Biochemist: The target is a metazoan NTF2-related export protein: MAAKSGEMRETIEQAAQAGERFSELYYQTFDKSRHKMSKFYSANATVLWNGNVVKGEPDKLMDFFTNLPSSQHTLHSLDCQPVTDQAIPGHKTILVIAEGSVKYDGHKVENFSQNFLLTVEGTVWKVASDCFRYIE

The starting minibinder is: SITTKIVVLLQPRRRGGIDIFIFRLLIIEKDENGKILSSDVYLIGEDPNLTDEQAVKKLEELAKKLQ

A model of the two together, with the target as the first chain:
Amino acid sequence: MAAKSGEMRETIEQAAQAGERFSELYYQTFDKSRHKMSKFYSANATVLWNGNVVKGEPDKLMDFFTNLPSSQHTLHSLDCQPVTDQAIPGHKTILVIAEGSVKYDGHKVENFSQNFLLTVEGTVWKVASDCFRYIE
Amino acid sequence: SITTKIVVLLQPRRRGGIDIFIFRLLIIEKDENGKILSSDVYLIGEDPNLTDEQAVKKLEELAKKLQ
Repeated sequence: MAAKSGEMRETIEQAAQAGERFSELYYQTFDKSRHKMSKFYSANATVLWNGNVVKGEPDKLMDFFTNLPSSQHTLHSLDCQPVTDQAIPGHKTILVIAEGSVKYDGHKVENFSQNFLLTVEGTVWKVASDCFRYIE
Repeated sequence: SITTKIVVLLQPRRRGGIDIFIFRLLIIEKDENGKILSSDVYLIGEDPNLTDEQAVKKLEELAKKLQ
């Protein structure tokens, strides 16, 4: 891939704007409107939580989310960038890398790293892959 | 069967008035139907001393090593 620097930076800025808006809404909804979380995910999304597969069907995913205690997420860093067509042909994809901490009721504050692959469906970015890990 | 796709990614960042370039690997595993099973990201380098053209050339060189 040999792109002009201006085009590279413009593409990254567009992905950054989409990823920042997604992340703001994602964590706010997770903490304050947990029942709406399935709307972020494509029908065939895969969710890994600390290396364990959570079923990707919307109903099974919502069971997972609703069984978690109340939470408060704090983001410390966010990186967003496009993934080239060569990596995932025929799809416009962005990678979102979030790091922060989360406090679940009844549990200590934990640091986490989470990455998302987002793909567009119609006019909406949806999660195709979600990998969440606590970090020490 | 499971397929693995490895992508080298380049992200410019501005820190303290200086451009730096972050190089990462994205490793995607897919099933035979194209469903993404996992996606893992690793930092492989940061380089503050490159022009945009040099950074793109480095990205291309790293991508060739993975073929």

Structural biologist: Every structure and binding verdict here is a computed prediction, not a measurement.

Biochemist: Would p.Leu9Met, p.Asp19Glu and p.Ile28Met make the binder better?

Structural biologist: Probably not; it looks unchanged. Met9 keeps target Gln81 and adds Leu95, Glu19 preserves the salt bridge to target Arg9, and Met28 still meets target Leu117. These mutations conserve charge or hydrophobicity, which may explain the tie. The start remains the incumbent, the design each trial builds on until something beats it.

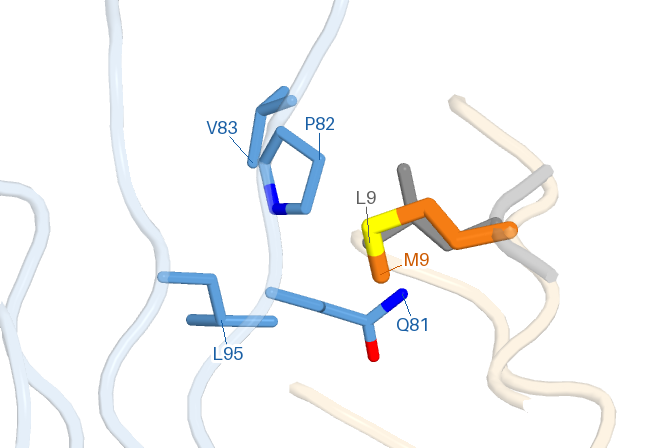
Binder p.Leu9Met, old side chain gray and new orange, with target Gln81, Val83 and Leu95 in blue. Dashes in these pictures mark polar contacts in a single prediction; only those that persist from model to model count as bonds in the text.

Biochemist: Do p.Gln11Arg, p.Phe21Leu and p.Leu37Pro compromise binding relative to the incumbent?

Structural biologist: Yes, severely, in the prediction. Binder Gln11 originally lies against target Asp79 and Gln81 and hydrogen-bonds to the Cys80 backbone. The variant cannot be placed reliably. Proline may disrupt its strand, but no mutation can be singled out.

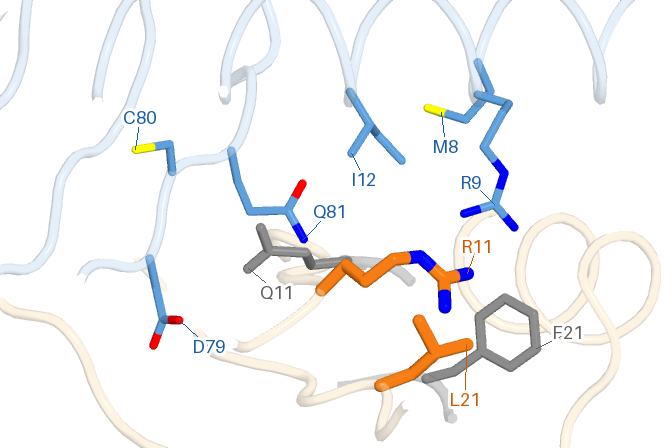
p.Gln11Arg and p.Phe21Leu with target Met8, Arg9, Asp79 and Gln81.

Biochemist: Is p.Arg14Tyr something I'd regret ordering?

Structural biologist: Not really; predicted binding is unchanged. Neither side chain engages the target consistently.

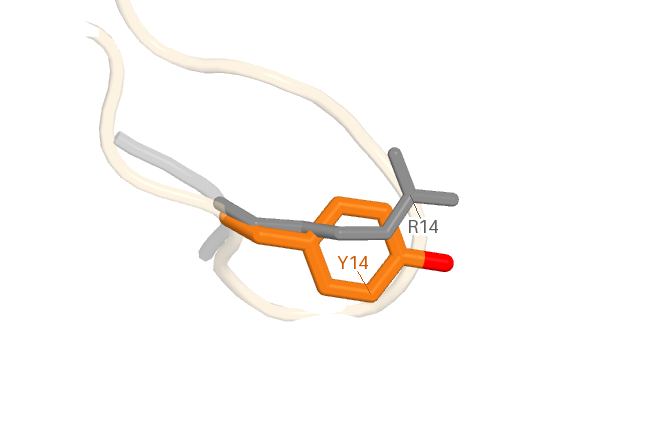
p.Arg14Tyr, with no target residue close enough to draw.

Biochemist: Say what p.Lys5Ile, p.Leu10Tyr and p.Val41Ser do to the interaction.

Structural biologist: They are predicted to loosen it greatly. Tyr10 keeps target Met8 but loses the backbone hydrogen bond to Gln81. Val41 covers target Leu95, Ile97 and Asn115, which serine hardly reaches. A small polar group plausibly suits that largely hydrophobic patch poorly.

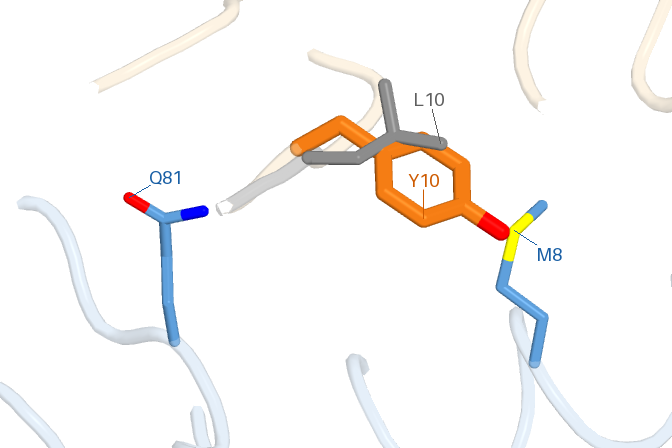
p.Leu10Tyr with target Met8 and Gln81.

Biochemist: Would p.Arg13His, p.Asp19Arg and p.Leu26Glu make the binder better?

Structural biologist: Probably not; it looks far worse, with no dependable bound arrangement. In the incumbent, Arg13 pairs with target Asp79, Asp19 with target Arg9, and Leu26 rests on target Val83. The mutations likely spoil both salt bridges and put charge against a nonpolar surface.

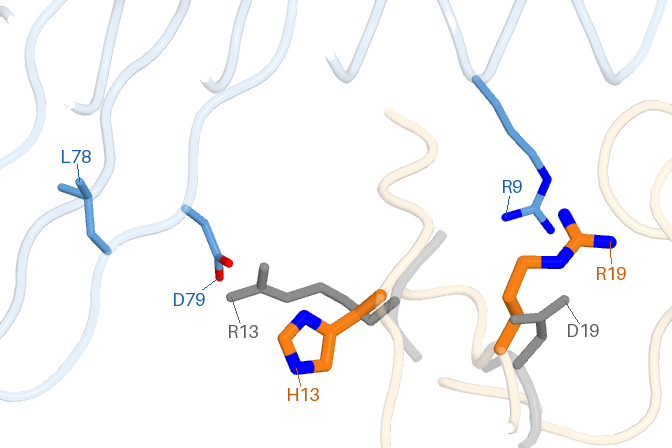
p.Arg13His and p.Asp19Arg overlaid on the incumbent's pose, with target Arg9 and Asp79.

Biochemist: Do p.Leu26Arg, p.Ile28His and p.Val56Leu compromise binding?

Structural biologist: Yes, the predicted loss is large. The original residues touch target Val83, Leu117 and Met8, respectively; the variant's placement is uncertain. Polar groups at binder positions 26 and 28 are plausible culprits, though neither is isolated.

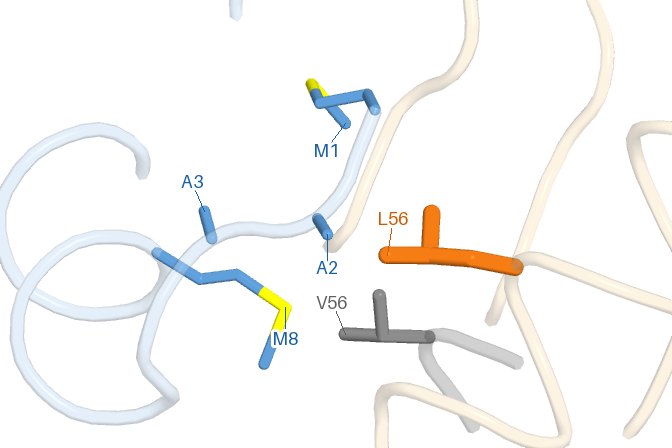
p.Val56Leu overlaid on the incumbent's pose, with target Met1, Ala2 and Met8.

Biochemist: Would I regret ordering p.Lys5Ile alone?

Structural biologist: Not really; expected binding stays about level. A hydrogen bond to the target's Gln86 backbone gives way to packing against Gln86 and Ala87. The earlier loss therefore probably involves p.Leu10Tyr, p.Val41Ser or both.

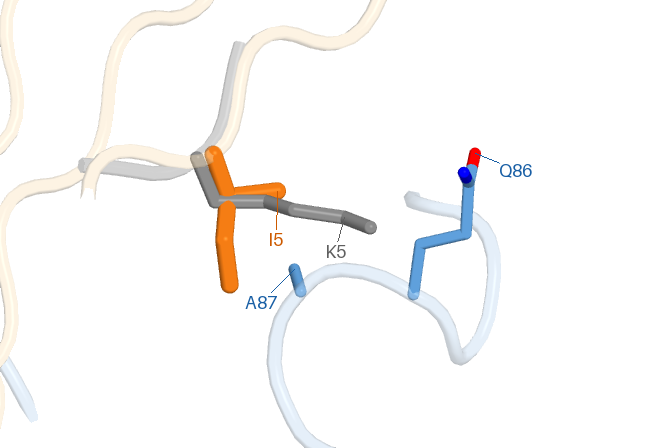
p.Lys5Ile with target Gln86 and Ala87.

Biochemist: Say what p.Leu9Ser, p.Ile28Val and p.Glu60Thr do.

Structural biologist: They loosen the modelled interaction. Ser9 swaps packing for a hydrogen bond with target Gln81, Val28 only grazes target Leu117, and Thr60 gives up target Met1 and Ala2. All three side chains are shorter, so lost reach may be the cost.

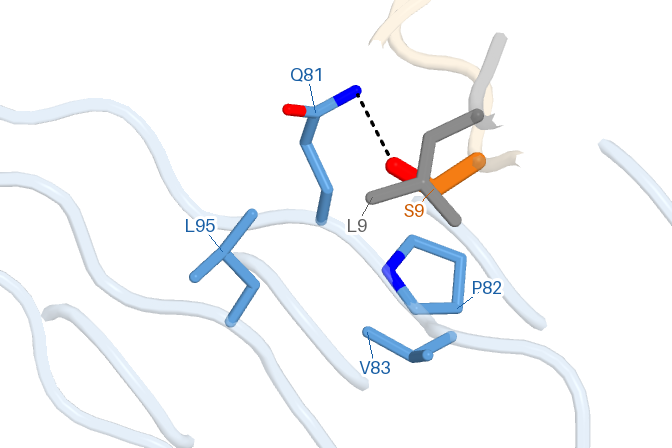
p.Leu9Ser with target Gln81, Val83 and Leu95.

Biochemist: Would p.Arg13Tyr, p.Ile28Tyr and p.Val41Met improve the binder?

Structural biologist: Probably not; it looks much worse, and no trustworthy complex emerges. Tyr13 lacks the charge that pairs with target Asp79, while the other, larger replacements might crowd target Leu117, Leu95 and Ile97.

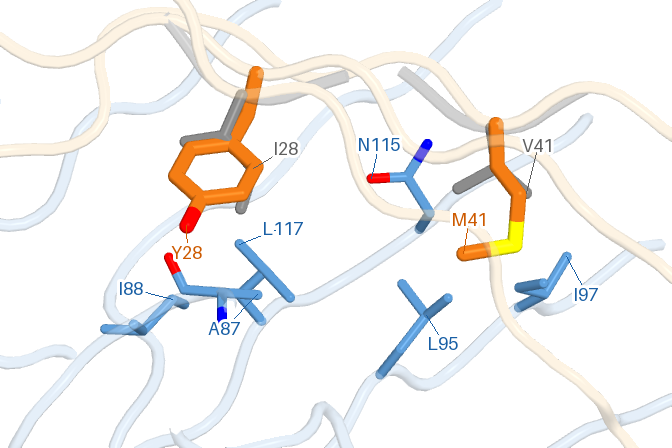
p.Val41Met and p.Ile28Tyr overlaid on the incumbent's pose, with target Leu95, Ile97 and Leu117.

Biochemist: Does p.Leu9Tyr compromise binding?

Structural biologist: Yes, predicted binding falls sharply. Tyr9 scarcely meets target Gln81, where leucine packs, and binder Ser39 loses its contacts with target Asn115 and Leu117. Since flexible methionine seems tolerated here, the rigid ring may simply fit badly.

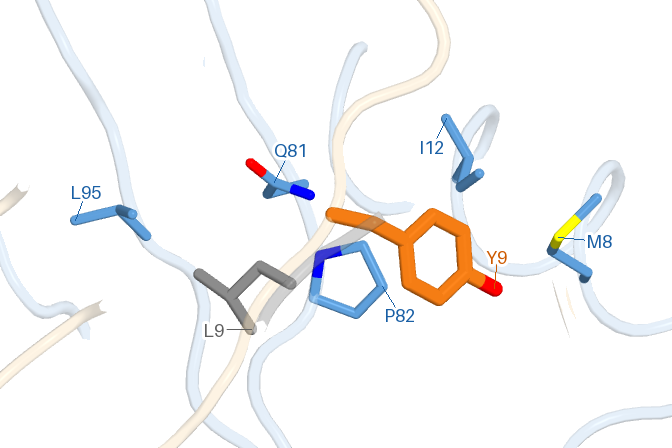
p.Leu9Tyr with target Met8, Ile12, Gln81 and Leu95.

Biochemist: Is p.Asp52Tyr an order I'd regret?

Structural biologist: Probably; computed binding gets worse. Asp52, on the binder's helix, nestles against target Ser5 and Met8 and forms a salt bridge with Arg9. Tyrosine keeps none of this, suggesting that a small acid suits the spot.

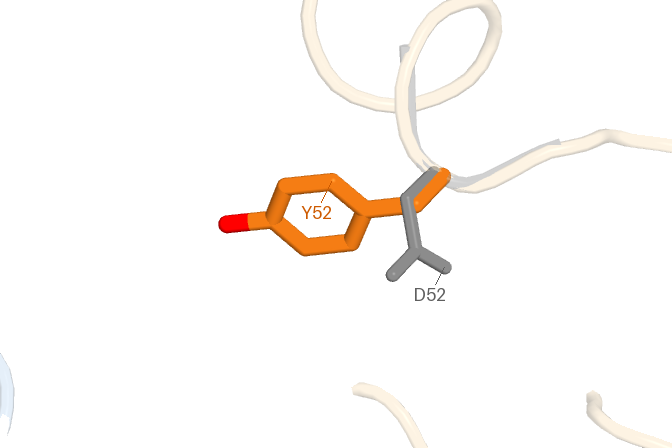
p.Asp52Tyr, with the old binder overlaid on the new pose and no target residue near enough to draw.

Biochemist: Say what p.Val7Ile, p.Leu37Tyr and p.Ser39Tyr do.

Structural biologist: They greatly loosen the predicted interaction. Ile7 adds target Gln86, and position 37 stays peripheral. Tyr39 spreads over target Asn115, Leu117, Ser129 and Cys131 but loses serine's hydrogen bond to Ser129. Meanwhile, binder Ile28 loses target Leu117, and binder Val41 loses target Ile97 and Asn115. The new ring at 39 may wedge those neighbours away.

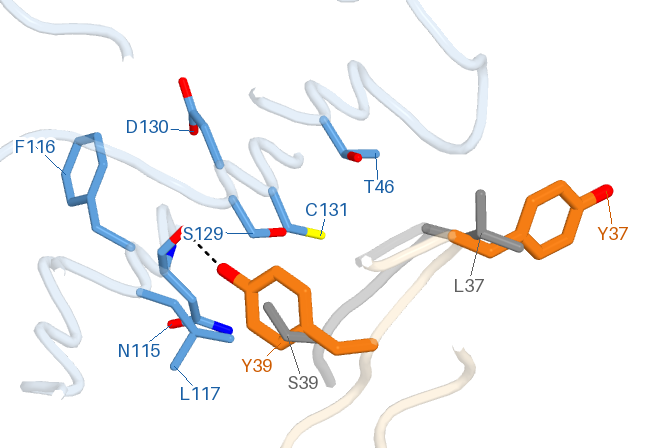
p.Ser39Tyr and p.Leu37Tyr with target Thr46, Asn115, Leu117 and Ser129.

Biochemist: Would p.Lys5Ser make the binder better?

Structural biologist: Probably not; it looks unchanged. The hydrogen bond to target Gln86 disappears, as do those between binder Ser39 and target Asn115, so these bonds appear dispensable.

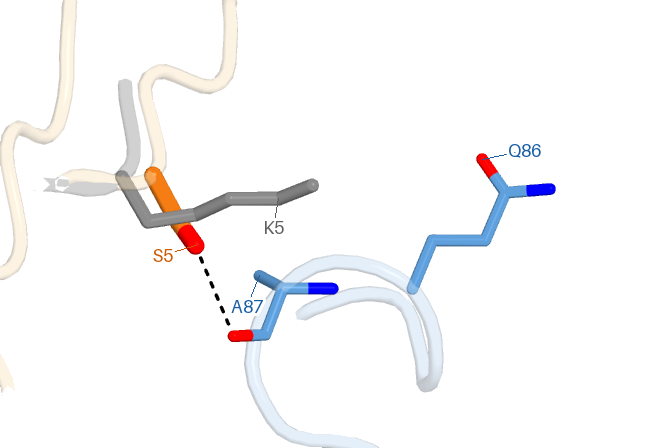
p.Lys5Ser with target Gln86 and Ala87.

Biochemist: Does p.Pro12Ile compromise binding?

Structural biologist: No, it's a large predicted improvement and becomes the incumbent. Like proline, isoleucine sits against Arg9 and Ile12 on the target's helix. Nearby, binder Leu9 gains target Leu95, binder Leu10 gains target Ile12, and binder Gln11 hydrogen-bonds to target Asp79, although backbone bonds to target Gln81 and Asn115 go. Isoleucine favors strands and has the backbone NH that proline lacks, so it may seat this strand better.

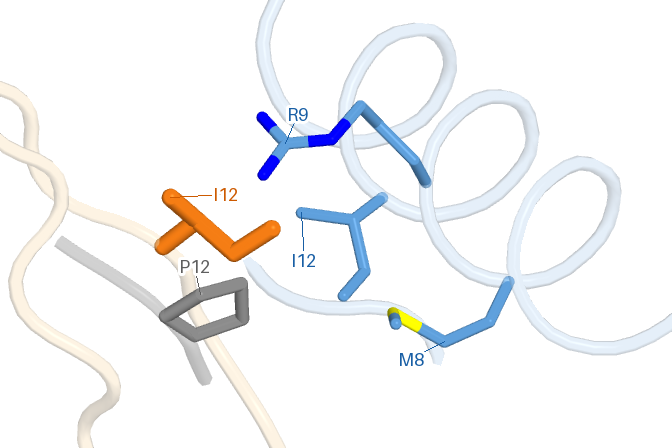
p.Pro12Ile with target Met8, Arg9 and Ile12.

Biochemist: Would I regret adding p.Arg13Pro, p.Asp19Gly and p.Val41Ala?

Structural biologist: Probably; modelled binding gets far worse. Positions 13 and 19 lose their salt bridges to target Asp79 and Arg9, and Ala41 hardly reaches target Leu95 and Ile97. New contacts, including a backbone bond from Pro13 to target Arg9 and a salt bridge from binder Arg14 to target Glu20, apparently cannot compensate.

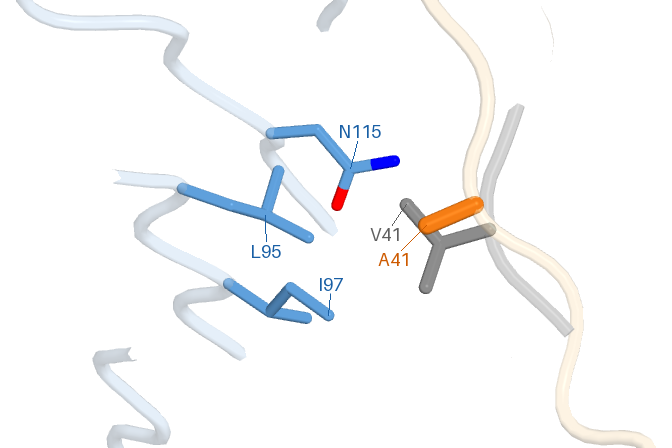
p.Val41Ala with target Leu95, Ile97 and Asn115.

Biochemist: Say what p.Lys5Ile, p.Val56Leu and p.Glu60Lys do.

Structural biologist: They tighten the predicted interaction, and all three join the incumbent. Position 5 remains at the fringe. Leu56 meets target Lys4, Ser5 and Met8 as valine does, perhaps filling the space better. Position 60 trades a salt bridge with target Lys4 for packing against Met1. This trial cannot apportion the credit.

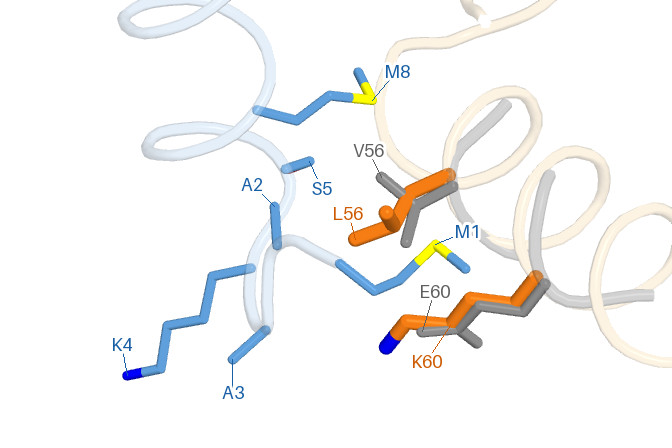
p.Val56Leu and p.Glu60Lys with target Met1, Lys4, Ser5 and Met8.

Biochemist: Would p.Ile28Met make this binder better?

Structural biologist: Probably not; it looks worse, so Ile28 stays. Both side chains touch target Ala87 and Leu117. Binder Ile36 gains target Leu117, while binder Lys60 loses target Met1. These contacts don't clearly explain the drop, and the same mutation is part of a tie in the first trial, so context may matter.

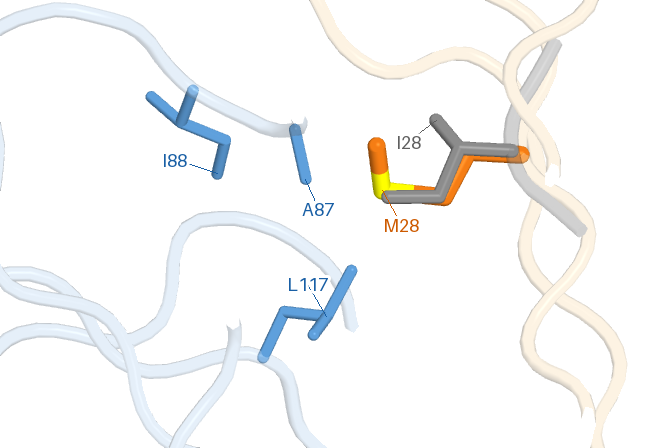
p.Ile28Met with target Ala87, Ile88 and Leu117.

Biochemist: Which design is best overall?

Structural biologist: The one carrying p.Lys5Ile, p.Pro12Ile, p.Val56Leu and p.Glu60Lys. Its interface is confidently modelled, and it is predicted to bind far better than the start: SITTIIVVLLQIRRRGGIDIFIFRLLIIEKDENGKILSSDVYLIGEDPNLTDEQALKKLKELAKKLQ

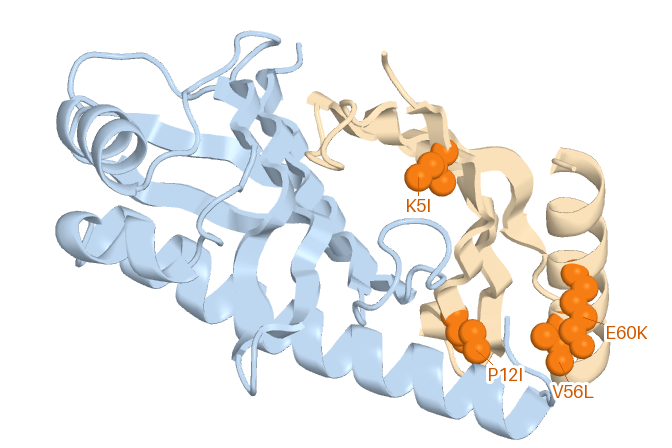
The final complex, target pale blue and binder pale orange, with side chains that differ from the start as orange spheres.

Biochemist: What does this target want from a binder?

Structural biologist: The predictions favor strands lined with medium-sized aliphatic side chains. Binder Leu10 and Ile12 meet the target's helix, with isoleucine in place of proline the clearest single gain. Binder Leu9, Leu26, Ile28 and Val41 cover the patch formed by target Val83, Leu95, Ile97 and Leu117.

They also favor matched polar partners: binder Gln11, Arg13 and Arg24 at target Asp79, binder Asp19 and Asp52 at target Arg9, and a small binder Ser39 beside target Asn115 and Ser129. On the binder's helix, Leu56 and Lys60 lie against the target's N-terminal stretch, though their support comes only from a combined trial. Binder positions 5 and 14 look permissive.

The predictions argue directly against tyrosine at binder positions 9 and 52, and against methionine at 28 in the final design. More tentatively, from combined mutations, they disfavor removing the charge pairs at 13 and 19, charging 26, shrinking 41 or putting a bulky ring at 39.